A glutamate projects from a helix of the target, a TonB C-terminal domain-containing protein from Bacteroidota, placing a negative charge near a strand that carries two phenylalanines. The binder is a nanobody modelled against this helix and strand.

Target sequence: MNIKNFTKVFLIFSIMLVSFNSFSQKKQILTEEEQVQEEVGKEIETAFKSEAFLKKMSKKFPTIKGYVVTDISVVQNGKIATFFKVDSDIKDNDFFEFLSDYLLNYKFNFKLPKQQKYKIRQTIEI

Starting nanobody: QVQLQESGGGLVQAGGSLRLSCAASGTTSSFLEMGWYRQAPGKERELVASISIIGNTNYADSVKGRFTISRDNAKNTVYLQMNSLKPEDTAVYYCAVGNSVSPGGGGEYDYWGQGTQVTVSS

Predicted starting complex, target first:
Amino acid sequence: MNIKNFTKVFLIFSIMLVSFNSFSQKKQILTEEEQVQEEVGKEIETAFKSEAFLKKMSKKFPTIKGYVVTDISVVQNGKIATFFKVDSDIKDNDFFEFLSDYLLNYKFNFKLPKQQKYKIRQTIEI
Amino acid sequence: QVQLQESGGGLVQAGGSLRLSCAASGTTSSFLEMGWYRQAPGKERELVASISIIGNTNYADSVKGRFTISRDNAKNTVYLQMNSLKPEDTAVYYCAVGNSVSPGGGGEYDYWGQGTQVTVSS
Repeated sequence: MNIKNFTKVFLIFSIMLVSFNSFSQKKQILTEEEQVQEEVGKEIETAFKSEAFLKKMSKKFPTIKGYVVTDISVVQNGKIATFFKVDSDIKDNDFFEFLSDYLLNYKFNFKLPKQQKYKIRQTIEI
Repeated sequence: QVQLQESGGGLVQAGGSLRLSCAASGTTSSFLEMGWYRQAPGKERELVASISIIGNTNYADSVKGRFTISRDNAKNTVYLQMNSLKPEDTAVYYCAVGNSVSPGGGGEYDYWGQGTQVTVSS
């Protein structure tokens, strides 16, 4: 068995592994409100603590600090259908324009059963 | 407590223009959704126009191309520019504001104004 044939087999196998890994990631369907609550909480915390989000905040809203209590309606494709401002100590209108746009374009890494939606309370620290 | 005050109504001849304003007091925060509704005698209240904090607008088919909604977030004020007015536009116009927003607009309204009369004579 020659080295050139081994190299060909290894390259083909590596290509298949990369392709397989790309297709092995699929979103879970969450059927229980407690699962949705927990996962929404995790993803929102991660998003708002990310380096990318914090860098954008420091550039656009360097003096904005406070809390936002929100209800987020999550629908079957993992998107937010409605953002509710329940309470906040932040008064900046440009910030709420930004926050509304950010959340309404956010896509969760899970799905729900067809026609299912949940209204999930979150407190976001800025 | 949030209070809404409409202004700019009145009597105008067909083909004329009016600009309605509605200022919210009792808060410094902008609302996520603002809109105008109208109710003519003997009819149900109907949406005329809405605008979200992210700039999405909706219009009733009967006013498209003639009416323009806008908002001034610094003043917590929503405006309705009404051009090419028709006798059919005669109604009491109400502003409304709310703390929810959806991608296509149409959030819920939490506070309503007392209304301003618009009368369009032929």

Every structure and outcome here is a computed view of the interface, with no laboratory measurement behind it. Numbering runs sequentially along each chain rather than by an antibody scheme. All substitutions are in the binder, and each variant is compared with the parent sequence, the best design so far.

Problem: Which way does predicted affinity move with Ser30Thr + Leu32Met + Ile54Ser?

Solution: Upward, and all three substitutions are carried forward. In CDR2, Ile54 lays a hydrocarbon against target Glu97, Ser100 and Asp101. Ser54 instead hydrogen-bonds to Glu97 through both side chain and backbone, and binder Ser52 and Asn56 join in, which probably suits a carboxylate better. In CDR1, Met32 keeps the contacts with target Phe83 and Lys85 and adds Phe96, while Thr30 gives up a hydrogen bond to target Asn93. No single substitution can take the credit.

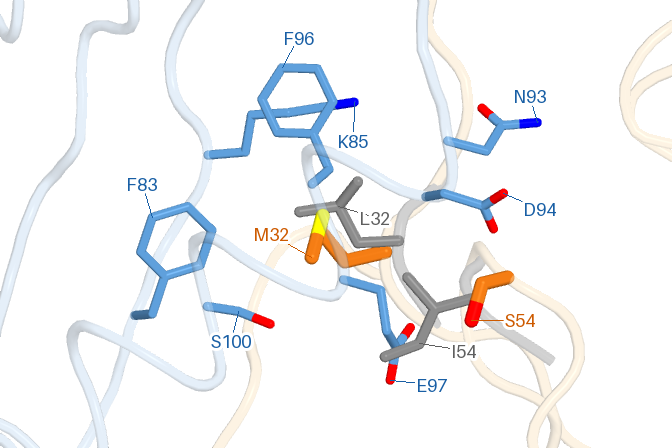
Ile54Ser and Leu32Met near target Phe83, Phe96 and Glu97, with the old binder laid onto the new pose, old side chains gray, new ones orange and target residues blue. Each close-up shows one of several predicted models, with close polar atoms joined by dashes; a bond that most other predictions lack is treated as absent in the text.

Problem: Is Ser52Gly + Ser54Trp + Asp110Asn predicted to be a help, a hindrance or neither?

Solution: A major hindrance. No reliable pose emerges. Both serine hydroxyls that bond to target Glu97 are gone, a plausible cause, though the bulk of tryptophan and the change at binder position 110 may contribute.

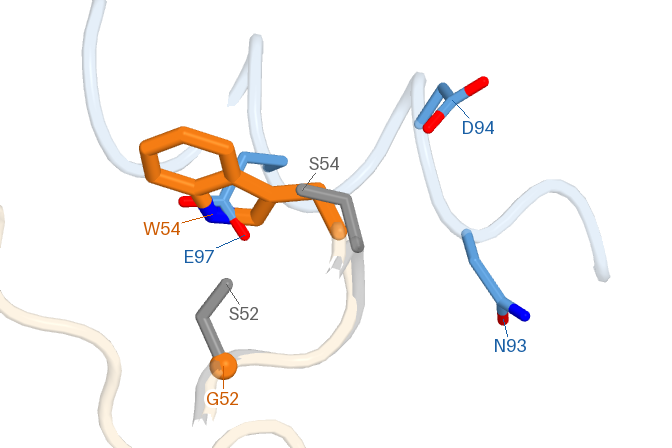
Ser54Trp and Ser52Gly laid onto the parent pose beside target Asn93, Asp94 and Glu97.

Problem: Where does Ser54Thr stand relative to the parent sequence in modelled binding?

Solution: Far behind. Threonine keeps a side-chain hydrogen bond to target Glu97 but loses the backbone one, and binder Ile53 comes away from target Phe96 and Glu97. One extra methyl group seems enough to unseat this loop.

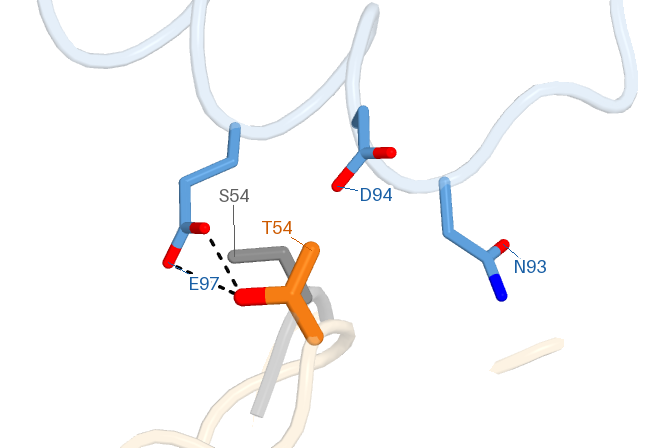
Ser54Thr with target Asn93, Asp94 and Glu97.

Problem: In which direction does Val101Pro push predicted binding?

Solution: Sharply downward. In the parent sequence, Val101 of CDR3 pairs its backbone with that of target Phe83 and rests against target Ser100 and Leu104. The variant cannot be placed with confidence. Proline lacks an amide hydrogen and restricts the backbone, so it probably disrupts the pairing.

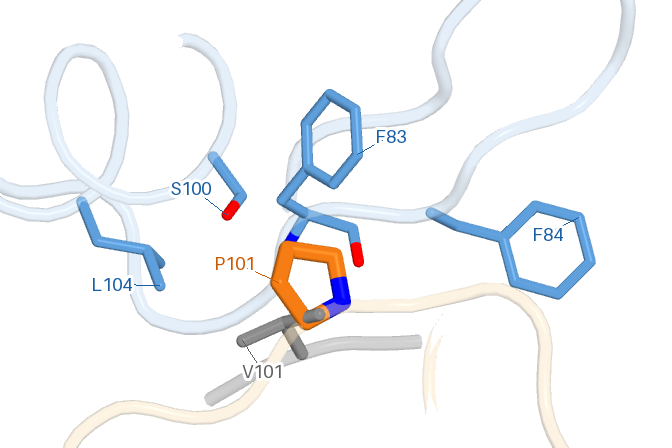
Val101Pro laid onto the parent pose near target Phe83, Phe84, Ser100 and Leu104.

Problem: How does the expected affinity move with Thr30Tyr + Ser100Gln?

Solution: A long way down. Binder Thr30 normally makes a backbone hydrogen bond to target Lys85, and binder Ser100 lies against target Phe84. Larger side chains may crowd the strand, but without a trustworthy pose neither can be singled out.

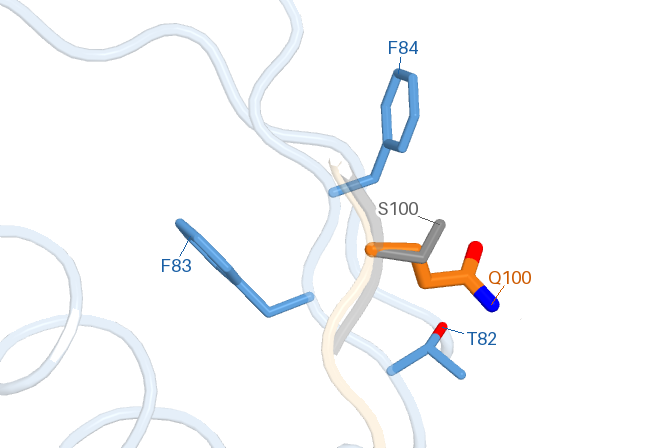
Ser100Gln beside target Thr82, Phe83 and Phe84.

Problem: What is the computed verdict on Val101Tyr: help, hindrance or neither?

Solution: A serious hindrance. The complex no longer has a convincing arrangement. Tyrosine can still form backbone hydrogen bonds, so the likelier difficulty is fitting its ring where the compact valine meets target Ser100 and Leu104.

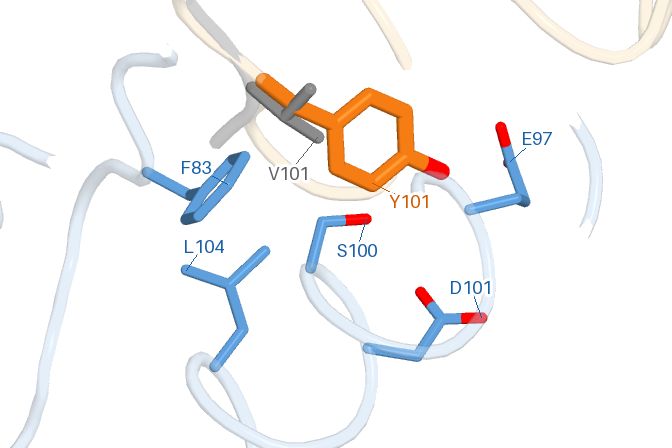
Val101Tyr among target Phe83, Glu97, Ser100 and Leu104.

Problem: Where is Ile53Thr + Ser100Trp predicted to stand against the parent sequence?

Solution: Far behind, with no dependable pose. Binder Ile53 covers target Asn93, Phe96 and Glu97, and threonine offers less hydrophobic surface there. Tryptophan meanwhile puts a large ring where serine meets target Phe84. Either could be responsible.

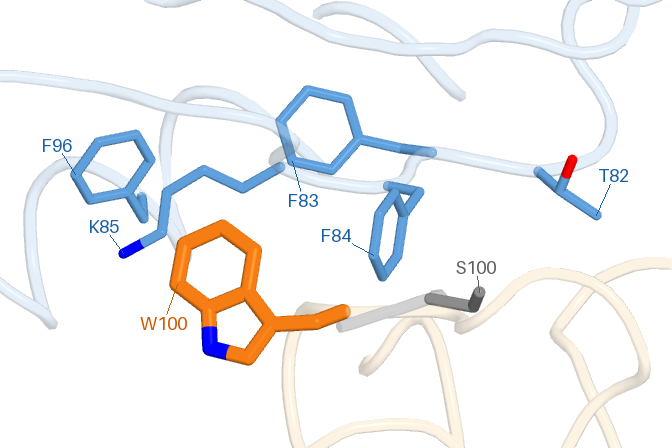
Ser100Trp with target Thr82, Phe83, Phe84, Lys85 and Phe96.

Problem: Which way does Ser100Gly push modelled binding?

Solution: Upward, and glycine joins the parent sequence. Serine leans on target Phe84, whereas glycine only grazes Phe83 and Phe84, and binder Ser102 loses its hydrogen bond to the backbone of target Ala81. These contacts do not explain the gain. Glycine's flexibility may let CDR3 lie more easily along the strand.

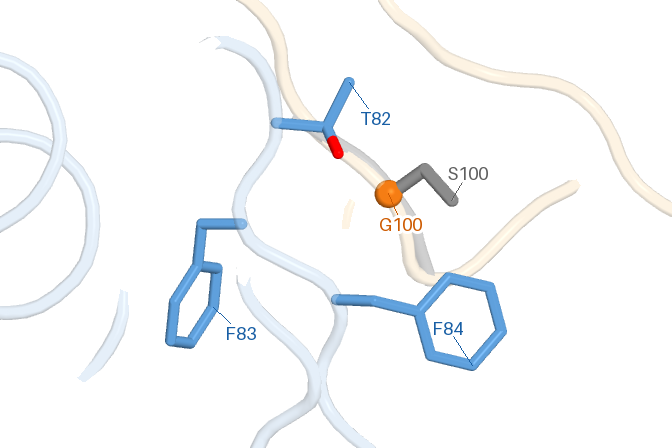
Ser100Gly next to target Thr82, Phe83 and Phe84.

Problem: In which direction does predicted affinity move with Pro103Tyr + Asp110Ser?

Solution: Upward, and both substitutions are kept. Like proline, Tyr103 contacts target Ala81 and Leu104, but it adds a backbone hydrogen bond with Ala81, extending the pairing made by binder Asn99 and Val101. Ser110 has less contact with target Phe84 than aspartate does. The longer pairing is the likely benefit, although the two changes are not separated.

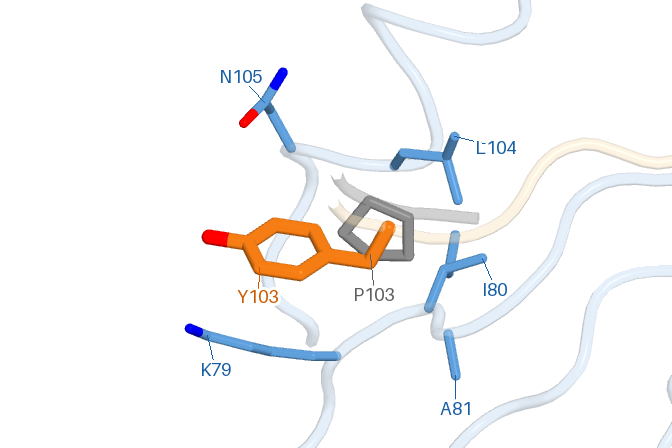
Pro103Tyr near target Lys79, Ile80, Ala81 and Leu104.

Problem: Is Ser54Ile + Gly100Ser + Tyr103Pro expected to help binding, hinder it or do neither?

Solution: It is predicted to hinder greatly. With these three starting residues restored, target Glu97 loses its hydrogen bonds from binder positions 52, 54 and 56, and proline removes the backbone bond with target Ala81. Binder Ser100 regains its contact with target Phe84, which evidently does not compensate.

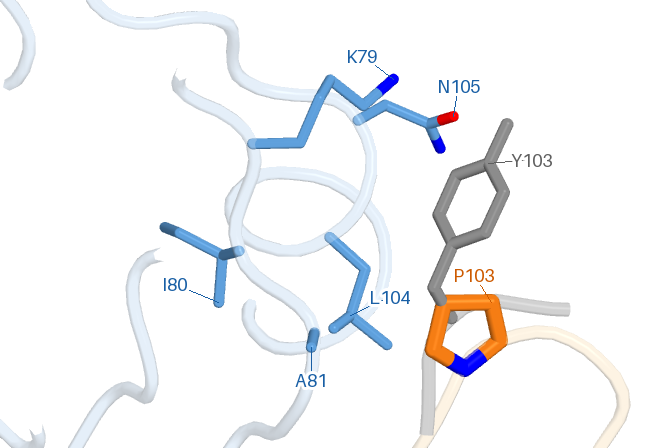
Tyr103Pro with target Ile80, Ala81, Leu104 and Asn105.

Problem: Where does Asn99Trp + Val101Asp + Ser110Val fall relative to the parent sequence in computed binding?

Solution: Far behind, and its placement is uncertain. Binder Asn99 and Val101 pair with the backbone at target Lys85 and Phe83, while binder Ser110 only brushes target Phe84. A charge beside target Leu104 or a bulky ring beside Lys85 could each disturb that pairing.

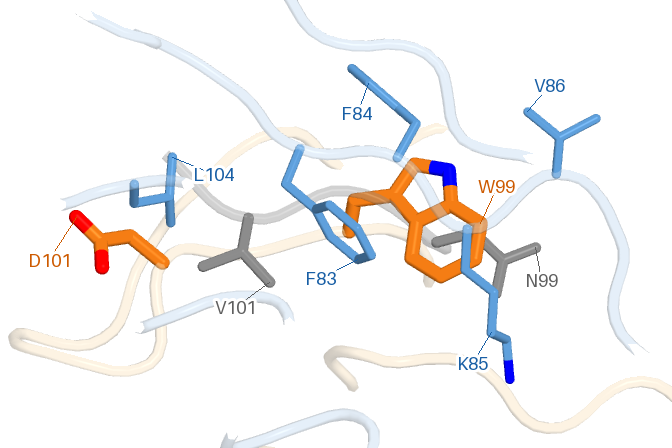
Asn99Trp and Val101Asp laid onto the parent pose by target Phe83, Lys85 and Leu104.

Problem: In which direction does Met32Leu + Gly100Lys + Tyr103Pro push predicted binding?

Solution: Steeply downward. No pose is credible, so the reasons are inferred from earlier variants. Leucine may fall short of target Phe96, lysine may crowd target Phe84, and proline would forfeit the backbone bond with target Ala81.

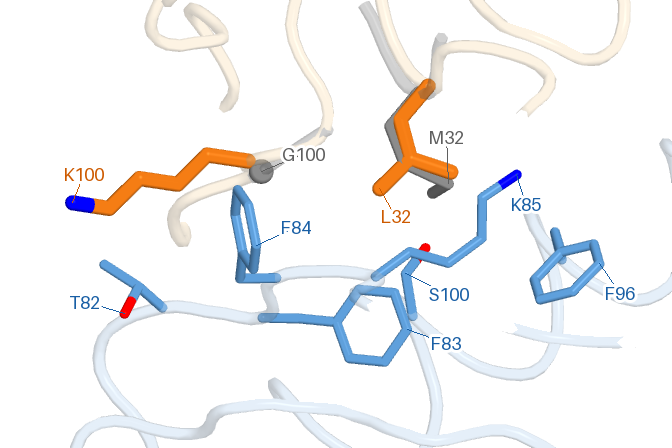
Met32Leu and Gly100Lys near target Phe83, Phe84, Lys85 and Phe96.

Problem: Which way does modelled affinity move with Ser52Arg?

Solution: Downward. Arginine replaces serine's hydrogen bond to target Glu97 with a salt bridge, but binder Asn56 loses its own bond to that glutamate. Binder Val101 also shifts its packing from target Leu104 to Phe83. Pairing the charge appears to be worth less than the network it disturbs.

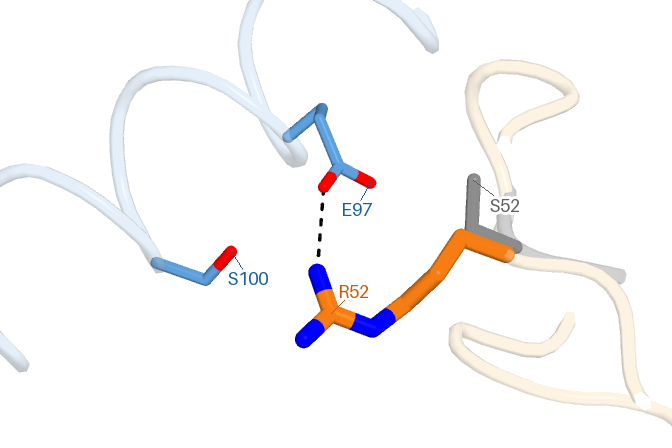
Ser52Arg with target Glu97 and Ser100.

Problem: Is Val101Tyr + Tyr103Phe a predicted help, a hindrance or neither?

Solution: A large hindrance. Both backbone bonds survive, and Phe103 keeps the contacts with target Ala81 and Leu104. Tyr101 leaves Leu104, touches target Ser100 and gains a hydrogen bond to target Glu97. The contacts hardly explain so large a drop, but the earlier result for Val101Tyr alone makes it the main suspect.

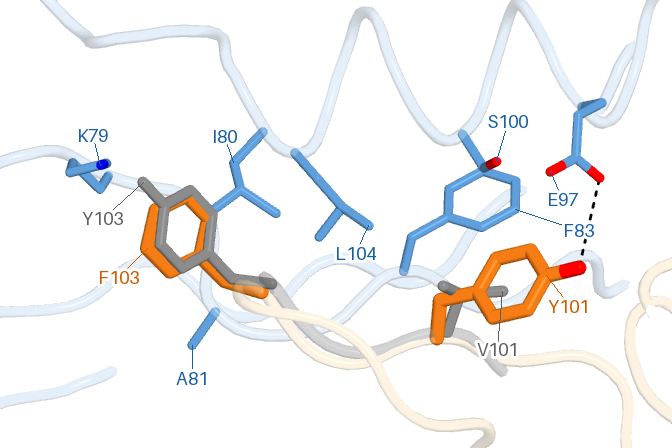
Tyr103Phe and Val101Tyr among target Ala81, Phe83, Glu97 and Leu104.

Problem: Where does Ser52Leu stand against the parent sequence in expected binding?

Solution: Far behind. Leucine's side chain cannot hydrogen-bond to target Glu97 and scarcely meets it, and binder Ile53 loses contact with that residue too. The milder setback with arginine suggests that keeping a polar partner for the carboxylate matters here.

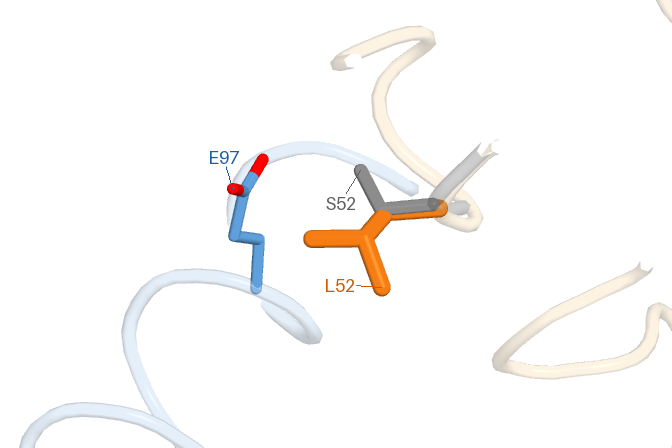
Ser52Leu beside target Glu97.

Problem: Which way does Ile53Met + Ser102Asp + Glu108His push computed binding?

Solution: Strongly downward. Met53 still touches target Asn93, Phe96 and Glu97, His108 still lies on target Thr82 and Phe84, and Asp102 gains a hydrogen bond to Thr82. The contacts leave this result unexplained.

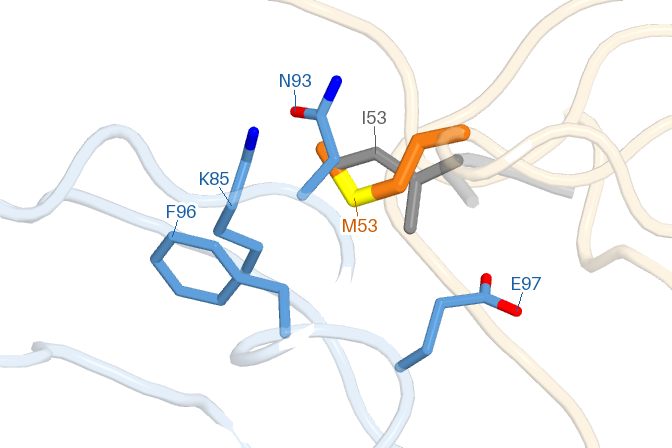
Ile53Met with target Lys85, Asn93, Phe96 and Glu97.

The best design overall carries Ser30Thr + Leu32Met + Ile54Ser + Ser100Gly + Pro103Tyr + Asp110Ser. It has a confidently modelled interface and is predicted to bind far better than the starting nanobody.

Final sequence: QVQLQESGGGLVQAGGSLRLSCAASGTTSTFMEMGWYRQAPGKERELVASISISGNTNYADSVKGRFTISRDNAKNTVYLQMNSLKPEDTAVYYCAVGNGVSYGGGGEYSYWGQGTQVTVSS

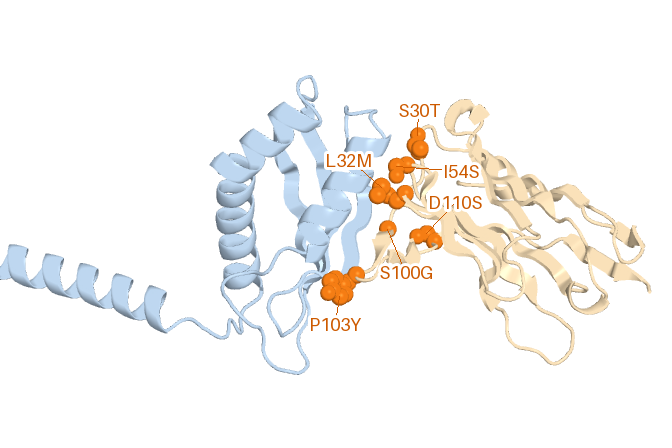
The final complex, with the target pale blue, the binder pale orange and side chains that differ from the start as orange spheres.

On the helix, the predictions favor small polar groups around target Glu97, supplied by binder Ser52, Ser54 and Asn56. Beside them, hydrophobic Ile53 and Met32 of the binder cover target Phe96, with the methionine also reaching Phe83 and Lys85, though neither position is tested alone.

On the strand, they favor backbone pairing of binder positions 99, 101 and 103 with target Lys85, Phe83 and Ala81. The preferred residues are glycine at 100, a compact hydrophobic valine at 101, and at 103 a residue such as tyrosine that offers an amide hydrogen while touching target Leu104.

The predictions argue against larger or branched side chains at binder positions 52 and 54, even an arginine that pairs with the glutamate, and against proline or tyrosine at 101. Bulk at 100, a charge at 101 and proline at 103 also look unfavorable, although that evidence comes only from combined substitutions.